A design review of a beta-sheet minibinder on the tail-specific protease domain

F172 of the target is the residue to know first. It is a phenylalanine on a helix, exposed enough that five side chains of the starting binder rest against it. The target is a tail-specific protease domain-containing protein from bacteria, possibly one domain of a longer chain. Around F172 the same helix offers P168, A169 and E171, giving a greasy surface with one negative charge in it. A second patch lies on nearby loops, where the aromatic ring of F92 sits close to the glycines G44 and G46. A binder here has to cover oily rings, answer an acid and fit against flexible, glycine-rich loops.

Target sequence: MDKATGGRVGYVHIPDMGVAGLNEFVKHYYPQLRKKALIIDVRGNGGGSVSPMIVERLRREIVMFEMSRDTIARPDPDAVLLGPKVCLMNEFSASDGDIFPYRFKKYGLGKLIGKRTWGGVVGIRGSLPLLDGGQLMKPEFAPFGLDGKTWIIEGVGVEPDIYVDNDPAKEFAGIDEQLNKAIVVILDELKTKEVQIPLIPPFPIRVK

The binder is a 76-residue minibinder, mostly beta strands and rich in arginine.

Starting binder sequence: SRRVRVRRRRATVRLRRVGATIFVRVRRGRVYVRVSNPHVRSHISFYPVSRRVVFVVVNVRDRRGRYERVVFKVRL

This is the structural model for those sequences.
């Protein structure tokens, strides 16, 4: 990552949406807050329940800068990475791992790169036997759209904005085509979306 | 992902994160793949690139959602 981006782009892989995933987010996001951009990788993320907590941190907006005694302006709120972001995902991003890319795109956080996600977001508890010996899967948790009419994601997943499939021979050779594309995209976005923290403005002149 | 070259027509790969083992074996030009733990979900894909080389991609997920991916290079 650092060699490919000159140290400007942060990276975090969130392996699931449980405690381990939240810990990985905290471990890698907060030390990287002053990076110019961020790649968030949810490939293989089988879900959980913490995607809202993560999204809320990624979408936080600053409202002002505060003067520091060290002559460095700092944003307020302060725990915010200010630059552009992209999300890596694949067909093994499932459940809350489907929902995170959906939220990411819906809030306009950045582009989705990789492959269509799994499409398995309906929570199921119990099943009812059918007369022919089959089973009815009774959904207990299911997302639907803001229009109140459309069941979302289940059976279709979340489409990437930029489709990239990793060739197995290249992957075996150590080439991550999906990540490489994310790096190209985020560096291109930095050309116009880099956020600079301003210098402290001149102090007002006191009138006698 | 982990990357494994299959030598002497077999490989055994321990997936500590998901508590499973992958067994790969080559016999009479065919590739056999088995995942030991019945409580994990596995997805196995075969990608032949020549008469003698197949890449095998194995994805494994446990009940807690932990995930491992292994790419094998296999000579038939």
């Amino acid at each position: 990552m650092d060699k490919a981006t000159g140290g400007r782009v942060g990276y975090v892989h969130i392996p699931d949406m449980g405690v381990a995933g939240l810990n990985e987010f905290v471990k890698h996001y907060y030390p990287q807050l002053r990076k110019k951009a961020l790649i968030i990788d949810v490939r293989g993320n089988g879900g959980g329940s913490v995607s809202p907590m993560i999204v809320e941190r990624l979408r936080r907006e600053i409202v002002m800068f505060e003067m520091s005694r060290d002559t460095i302006a700092r944003p307020d709120p302060d725990a915010v990475l200010l630059g552009p972001k992209v999300c890596l995902m694949n067909e093994f991003s499932a459940s809350d791992g489907d929902i995170f890319p959906y939220r990411f795109k819906k809030y306009g956080l950045g582009k989705l790169i990789g492959k269509r996600t799994w499409g398995g977001v309906v929570g199921i508890r119990g099943s009812l036997p059918l007369l022919d010996g089959g089973q009815l899967m009774k959904p207990e948790f299911a997302p639907f759209g803001l229009d109140g009419k459309t069941w979302i994601i289940e059976g279709v997943g979340v489409e990437p904005d930029i489709y990239v499939d990793n060739d197995p021979a290249k992957e075996f050779a150590g080439i991550d085509e999906q990540l490489n594309k994310a790096i190209v995209v985020i560096l291109d976005e930095l050309k116009t979306k880099e956020v600079q923290i301003p210098l402290i403005p001149p102090f007002p002149i006191r009138v006698k | 992902s982990r990357r494994v070259r299959v030598r002497r027509r077999r490989a055994t790969v321990r997936l500590r994160r998901v508590g499973a083992t992958i067994f790969v074996r080559v016999r009479r030009g065919r590739v056999y793949v088995r995942v030991s733990n019945p409580h994990v979900r596995s997805h196995i894909s075969f990608y032949p690139v020549s008469r003698r080389v197949v890449f095998v991609v194995v994805n494994v997920r446990d009940r807690r959602g932990r995930y491992e991916r292994v790419v094998f290079k296999v000579r038939l």

Everything reported here, the structures as much as the rankings, came out of computer predictions, and nothing was measured at the bench.

In the starting model, the binder's R3, R5, F55, V71 and K73 packed against F172. Y47, F55 and V57 covered P168, and F55 also reached A169. S1 hydrogen-bonded to E171, and R69 formed a salt bridge with the same acid. On the loop side, H43, N59 and Y67 packed on F92, Y67 also touched G44, and R61 hydrogen-bonded to the backbone of G44 and F92 while resting on G46. Each trial below changed one or two binder residues in the incumbent, the best design up to that point.

Trial 1 combined R3K and N59P. R3, on strand 1, packed on F172 and G174 of the target; N59, on strand 6, packed on F92. The double swap ranked far lower than the starting design, which remained the incumbent. The model no longer settled on a dependable placement for the binder, so there were no new contacts to read. Proline is a poor fit for most beta strands, which may have contributed, but the two swaps were not separated.

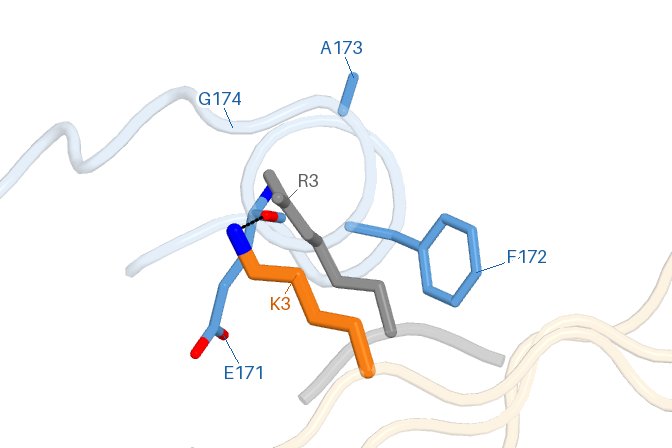
Close-up of R3K, with the old side chain in gray, the new one in orange and target residues E171, F172, A173 and G174 in blue. These views use one predicted model apiece and draw its polar contacts as dashes; the description keeps to bonds found in a majority of the models.

Trial 2 was a single swap, R69N. R69 sits on strand 7, where its positive charge paired with the target's E171. The variant was expected to be a far weaker binder, and the incumbent stayed in place. Its predicted position on the target was too uncertain to interpret. The likely reason is that asparagine is neutral and shorter, so it could not replace the salt bridge to E171.

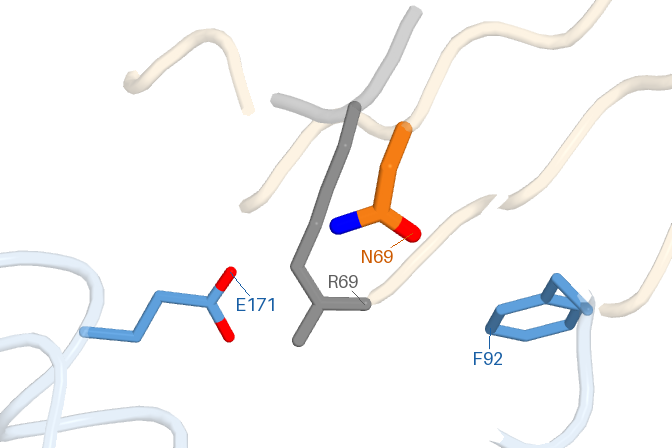
Close-up of R69N, with target residues F92 and E171.

Trial 3 paired H43Y with V57F. H43, on strand 5, lay against F92, while V57, on strand 6, lay against P168. Both replacements were larger and aromatic. Together they were predicted to diminish binding by a wide margin, and neither was kept. No trustworthy arrangement of the complex emerged. Extra bulk at two points of an already packed surface may have been hard to accommodate, though the trial cannot say which residue mattered more.

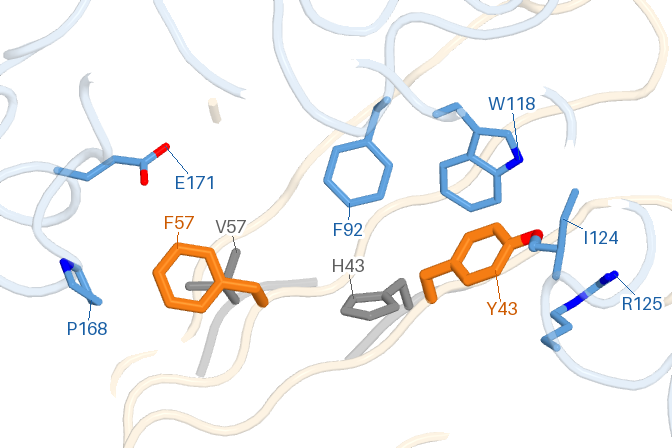
Close-up of H43Y and V57F, with target residues F92, W118, I124, R125, P168 and E171.

Trial 4 tested F55L alone. F55, on strand 6, was the binder's broadest greasy contact with the helix, touching P168, A169 and F172. With leucine there, the design ranked far below the incumbent and was set aside. The predicted complex lost its definition. Leucine is still oily but has no aromatic ring, and the loss of that flat, wide surface probably hurt.

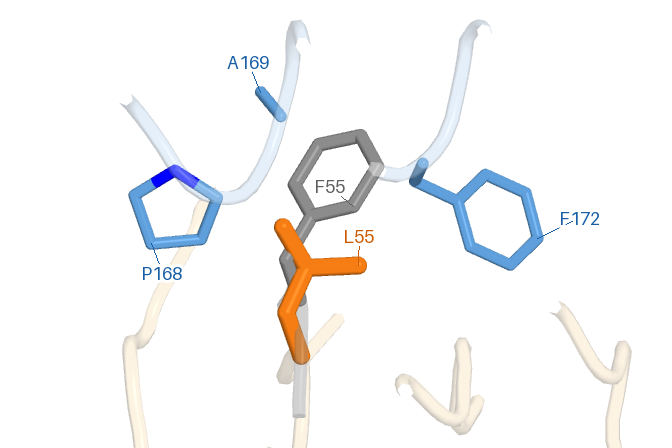
Close-up of F55L, with target residues P168, A169 and F172.

Trial 5 moved to strand 4 with V31A. V31 had no lasting contact with the target, so this swap trimmed a side chain away from the interface. The variant ranked higher and became the incumbent, carrying A31 forward. A31 made no lasting contact with the target either. The contacts therefore leave the predicted gain unexplained; an effect within the binder itself is possible but was not shown.

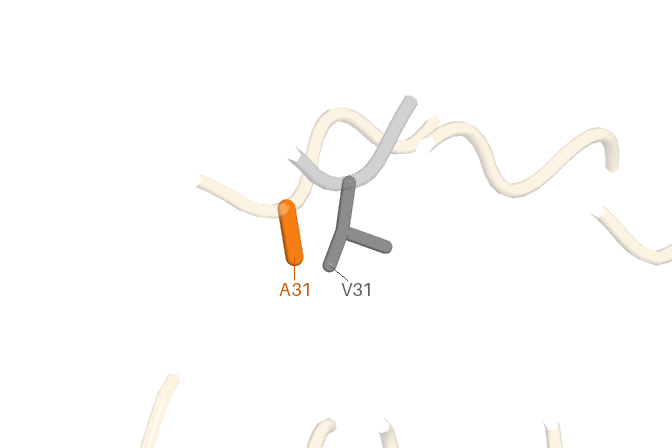
Close-up of V31A, a position with no target residue close enough to draw.

Trial 6 joined N59V to R69K. N59 packed on F92, and R69 held its salt bridge with E171. Valine removed a polar group, while lysine kept the positive charge. The pair was expected to be a much weaker binder, so the incumbent was unchanged. Once again the model gave no reliable binding arrangement. Keeping a positive charge at 69 was evidently not enough to rescue this combination, but N59V may have caused some or all of the damage.

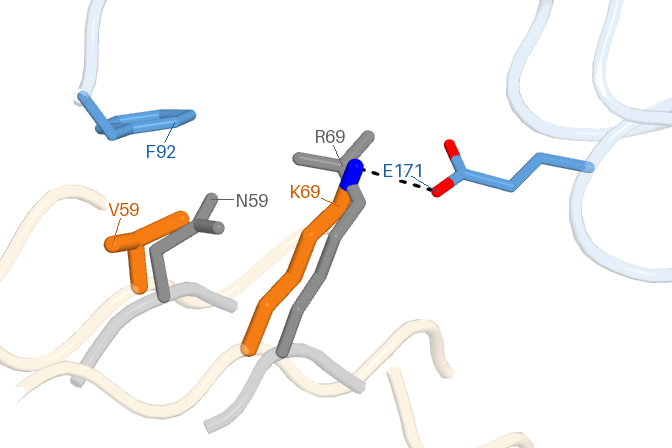
Close-up of R69K and N59V, with target residues F92 and E171.

Trial 7 combined R41H, on strand 5, with D62S, on strand 6. Neither R41 nor D62 had a steady contact with the target. The double swap was predicted to boost binding, and both changes were carried into the new incumbent. H41 now packed on the target's W118, while S62 still touched nothing on the target. Elsewhere, R69 added packing against E171 to its salt bridge. A histidine ring resting on a tryptophan is a plausible source of the improvement, although D62S was not tested apart from it.

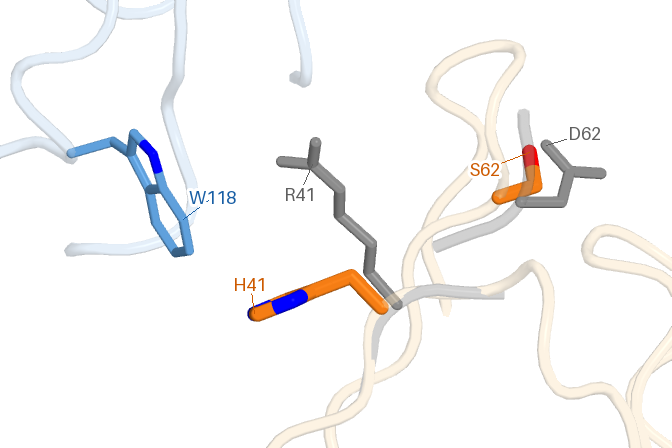
Close-up of R41H and D62S, with target residue W118.

Trial 8 was V71A. V71, on strand 7, packed on both E171 and F172, in the middle of the helix-facing surface. The shortened side chain made the design rank far lower, and V71 was retained. The binder's predicted placement became unreliable. Alanine is probably too small to fill the space that valine occupied beside F172.

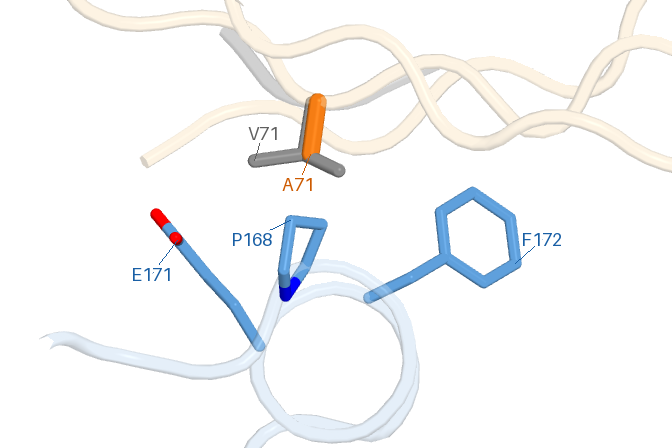
Close-up of V71A, with target residues P168, E171 and F172.

Trial 9 tried V71R with K73V, exchanging the order of a greasy and a charged residue along strand 7. V71 packed on E171 and F172, and K73 packed on F172. The variant was expected to bind far more weakly than the incumbent, which stood. No believable pose came with it. Arginine could in principle attract E171, but it is also long and charged where a compact oily side chain had been. That may explain the loss, with K73V an equally untested suspect.

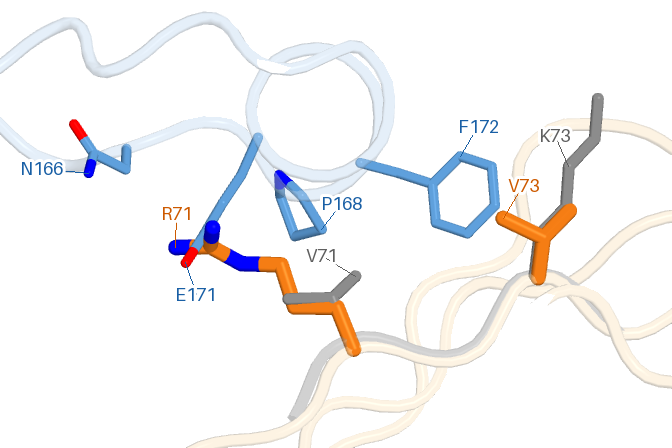
Close-up of V71R and K73V, with the variant laid onto the earlier design's pose and target residues N166, P168, E171 and F172 shown.

Trial 10 put methionine at two aromatic positions, F55M and Y67M. F55 covered P168, A169 and F172; Y67, on strand 7, covered G44 and F92. The result was a steep drop in rank, and the incumbent held. This time the complex could be read, and both methionines touched the same target residues as the side chains they replaced. R61 no longer packed on G46, however, and R69 no longer packed on E171. Methionine is oily but flexible and has no ring, so it may have made poorer use of the same contacts. The two positions cannot be judged separately.

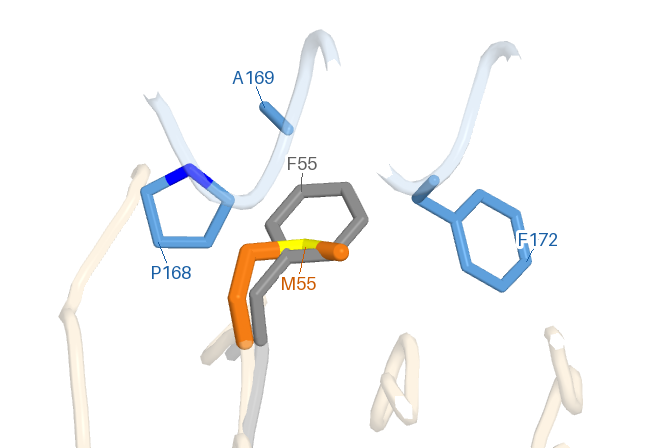
Close-up of F55M, with target residues P168, A169 and F172.

Trial 11 introduced opposite charges with H43R and N59E. H43 and N59 both packed on F92. The pair was predicted to diminish binding severely, and it was not adopted. R43 still packed on F92 and gained both packing and a salt bridge with the target's E91, but it also came near the like-charged K115. E59 kept its contact with F92 while sitting close to E91, negative against negative. Those repulsions probably outweighed the new salt bridge, though the share owed to each swap is unknown.

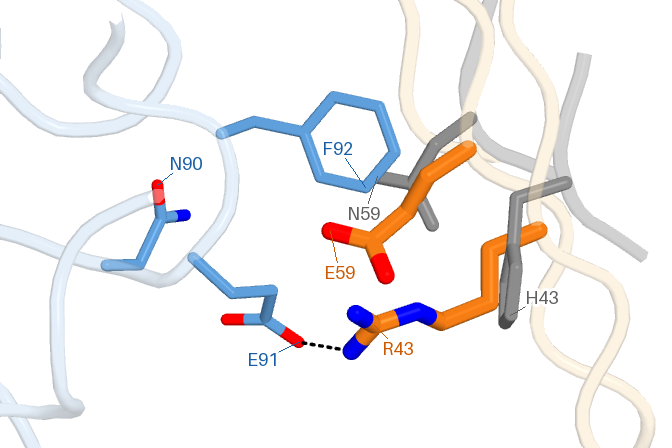
Close-up of H43R and N59E, with target residues N90, E91 and F92.

Trial 12 returned to strand 7 with V71I, a slightly larger oily side chain in place of the valine that packed on E171 and F172. The variant ranked about level with the incumbent, and V71 was kept. I71 touched the same two residues. Valine and isoleucine are similar in shape and polarity, which would fit the lack of a clear difference.

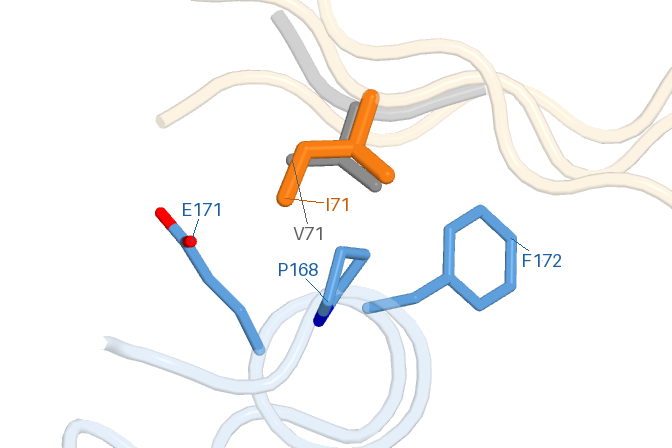
Close-up of V71I, with target residues P168, E171 and F172.

Trial 13 replaced two arginines with oily residues, R61L and R69F. R61, on strand 6, hydrogen-bonded to the backbone of G44 and F92 and packed on G46 and F92. R69 packed on E171 and formed a salt bridge with it. The double swap was expected to be a far weaker binder, so both arginines stayed. The model could not place the variant with any assurance. Neither leucine nor phenylalanine can supply the side-chain hydrogen bonds or the charge pairing, which likely accounts for much of the fall, without showing how it divides between the two.

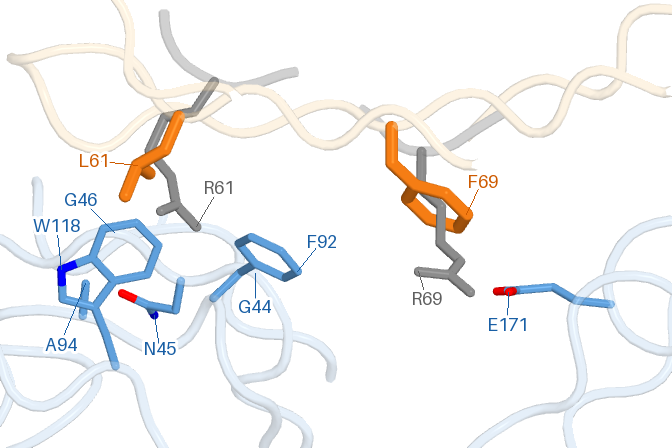
Close-up of R61L and R69F, with target residues G44, N45, G46, F92, A94, W118 and E171.

Trial 14 tested N59Y by itself. N59 packed on F92 from strand 6. Tyrosine there sent the design far down the ranking, and N59 was retained. On paper the new residue did more: Y59 packed on G44 and F92 and hydrogen-bonded to the backbone of G44. But the binder's Y67 lost its packing on F92 and instead contacted H13 and P15, with a hydrogen bond to H13, while R69 lost its packing on E171. The larger ring at 59 probably crowded Y67 out of its place.

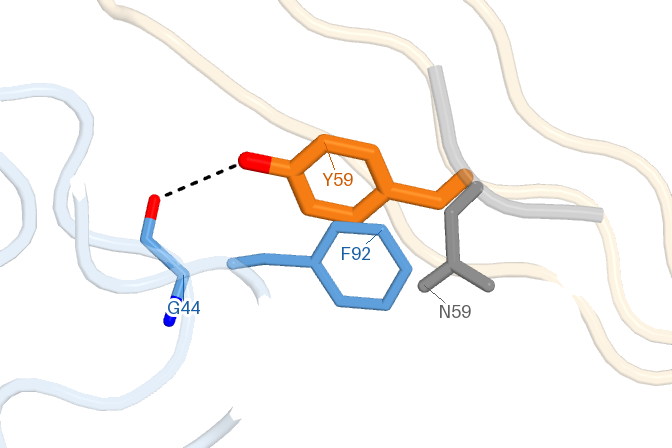
Close-up of N59Y, with target residues G44 and F92.

Trial 15 combined S45R, on strand 5, with F72L, on strand 7. S45 had no steady contact with the target, and the binder's F72 only grazed the target's F172. The pair ranked higher, and both swaps entered the new incumbent. R45 came near K115, a like charge that would not be expected to help, and L72 made the same glancing contact as before. Elsewhere, R3 gained a hydrogen bond to the backbone of F172, while R69 lost its packing on E171 but kept the salt bridge. The R3 bond may have contributed, but the contacts do not show which swap produced the predicted gain.

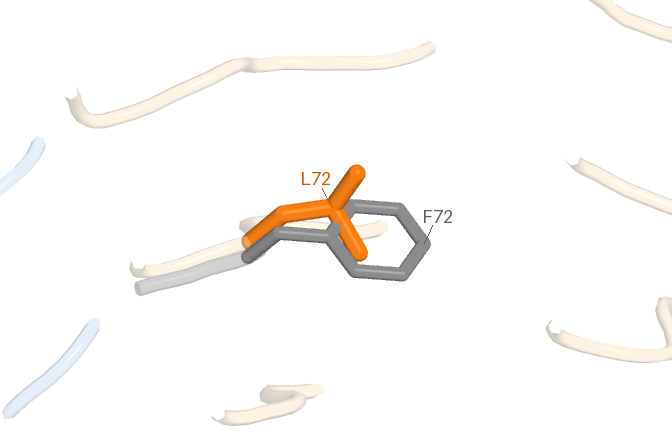
Close-up of F72L, with no target residue close enough to draw.

Trial 16 paired F55I with R61Y. F55 packed on P168, A169 and F172, and R61 hydrogen-bonded to the backbone of G44 and F92. The variant was predicted to bind far less well, leaving the incumbent as it was. I55 touched the same three residues as F55. Y61 packed on G46 and F92 and kept a hydrogen bond to the backbone of F92, but the one to G44 was gone, and H41 lost its packing on W118. The missing ring at 55 and the reduced hydrogen bonding at 61 are both reasonable suspects.

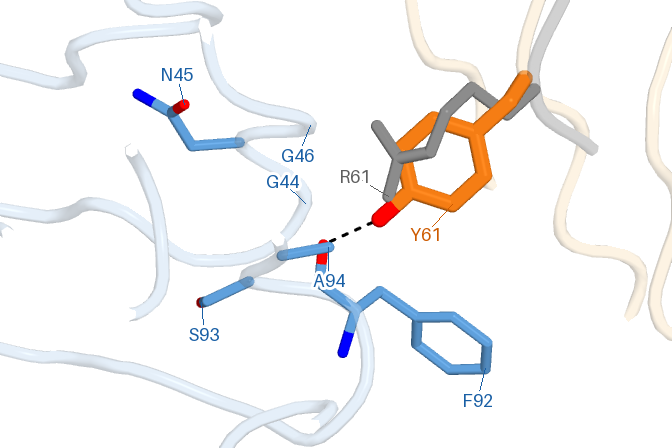
Close-up of R61Y, with target residues G44, N45, G46, F92, S93 and A94.

The best design overall was therefore the one from trial 15, carrying V31A, R41H, S45R, D62S and F72L. It ranked far above the starting design, and its interface was predicted with confidence.

Final binder sequence: SRRVRVRRRRATVRLRRVGATIFVRVRRGRAYVRVSNPHVHSHIRFYPVSRRVVFVVVNVRSRRGRYERVVLKVRL

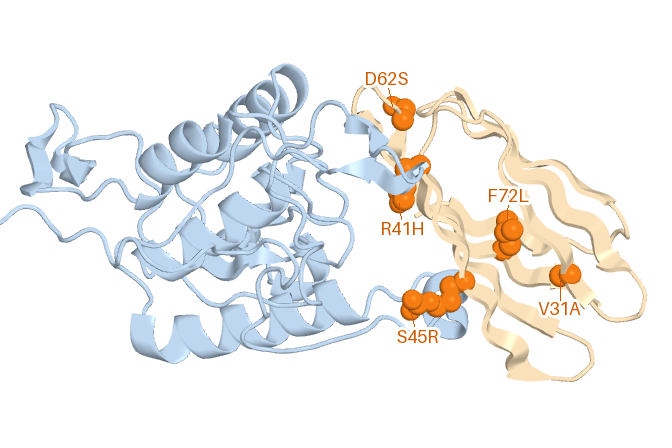
The whole final complex, with the target in pale blue, the binder in pale orange and the side chains that differ from the start as orange spheres.

Taken together, the predictions favor a binder that treats this site as two linked patches. On the helix, position 55 wants a phenylalanine across P168, A169 and F172. Leucine failed there alone, and methionine and isoleucine failed in company even though they kept the same contacts, so a matching contact list was no guarantee. Position 71 wants a mid-sized, branched oily residue: valine and isoleucine ranked about equally, alanine was too little, and arginine fared badly alongside K73V. Position 69 favors arginine opposite E171. Asparagine failed on its own, while lysine and phenylalanine failed only in pairs, so the case against those two is weaker.

On the loops, N59 is best left alone beside F92. Tyrosine failed by itself, and proline, valine and glutamate each failed within a pair. Arginine at 61, with its side-chain hydrogen bonds to the backbone of G44 and F92, also looks worth keeping, as do H43 and Y67, though these three were only ever changed together with another residue. A histidine at 41 facing W118 is a promising addition, with the caution that it arrived with D62S.

The main things to avoid are bulk that displaces a neighboring contact, negative charge near E91, and the loss of the positive charge facing E171. Positions away from the main contacts deserve attention too: V31A was predicted to help without touching the target at all.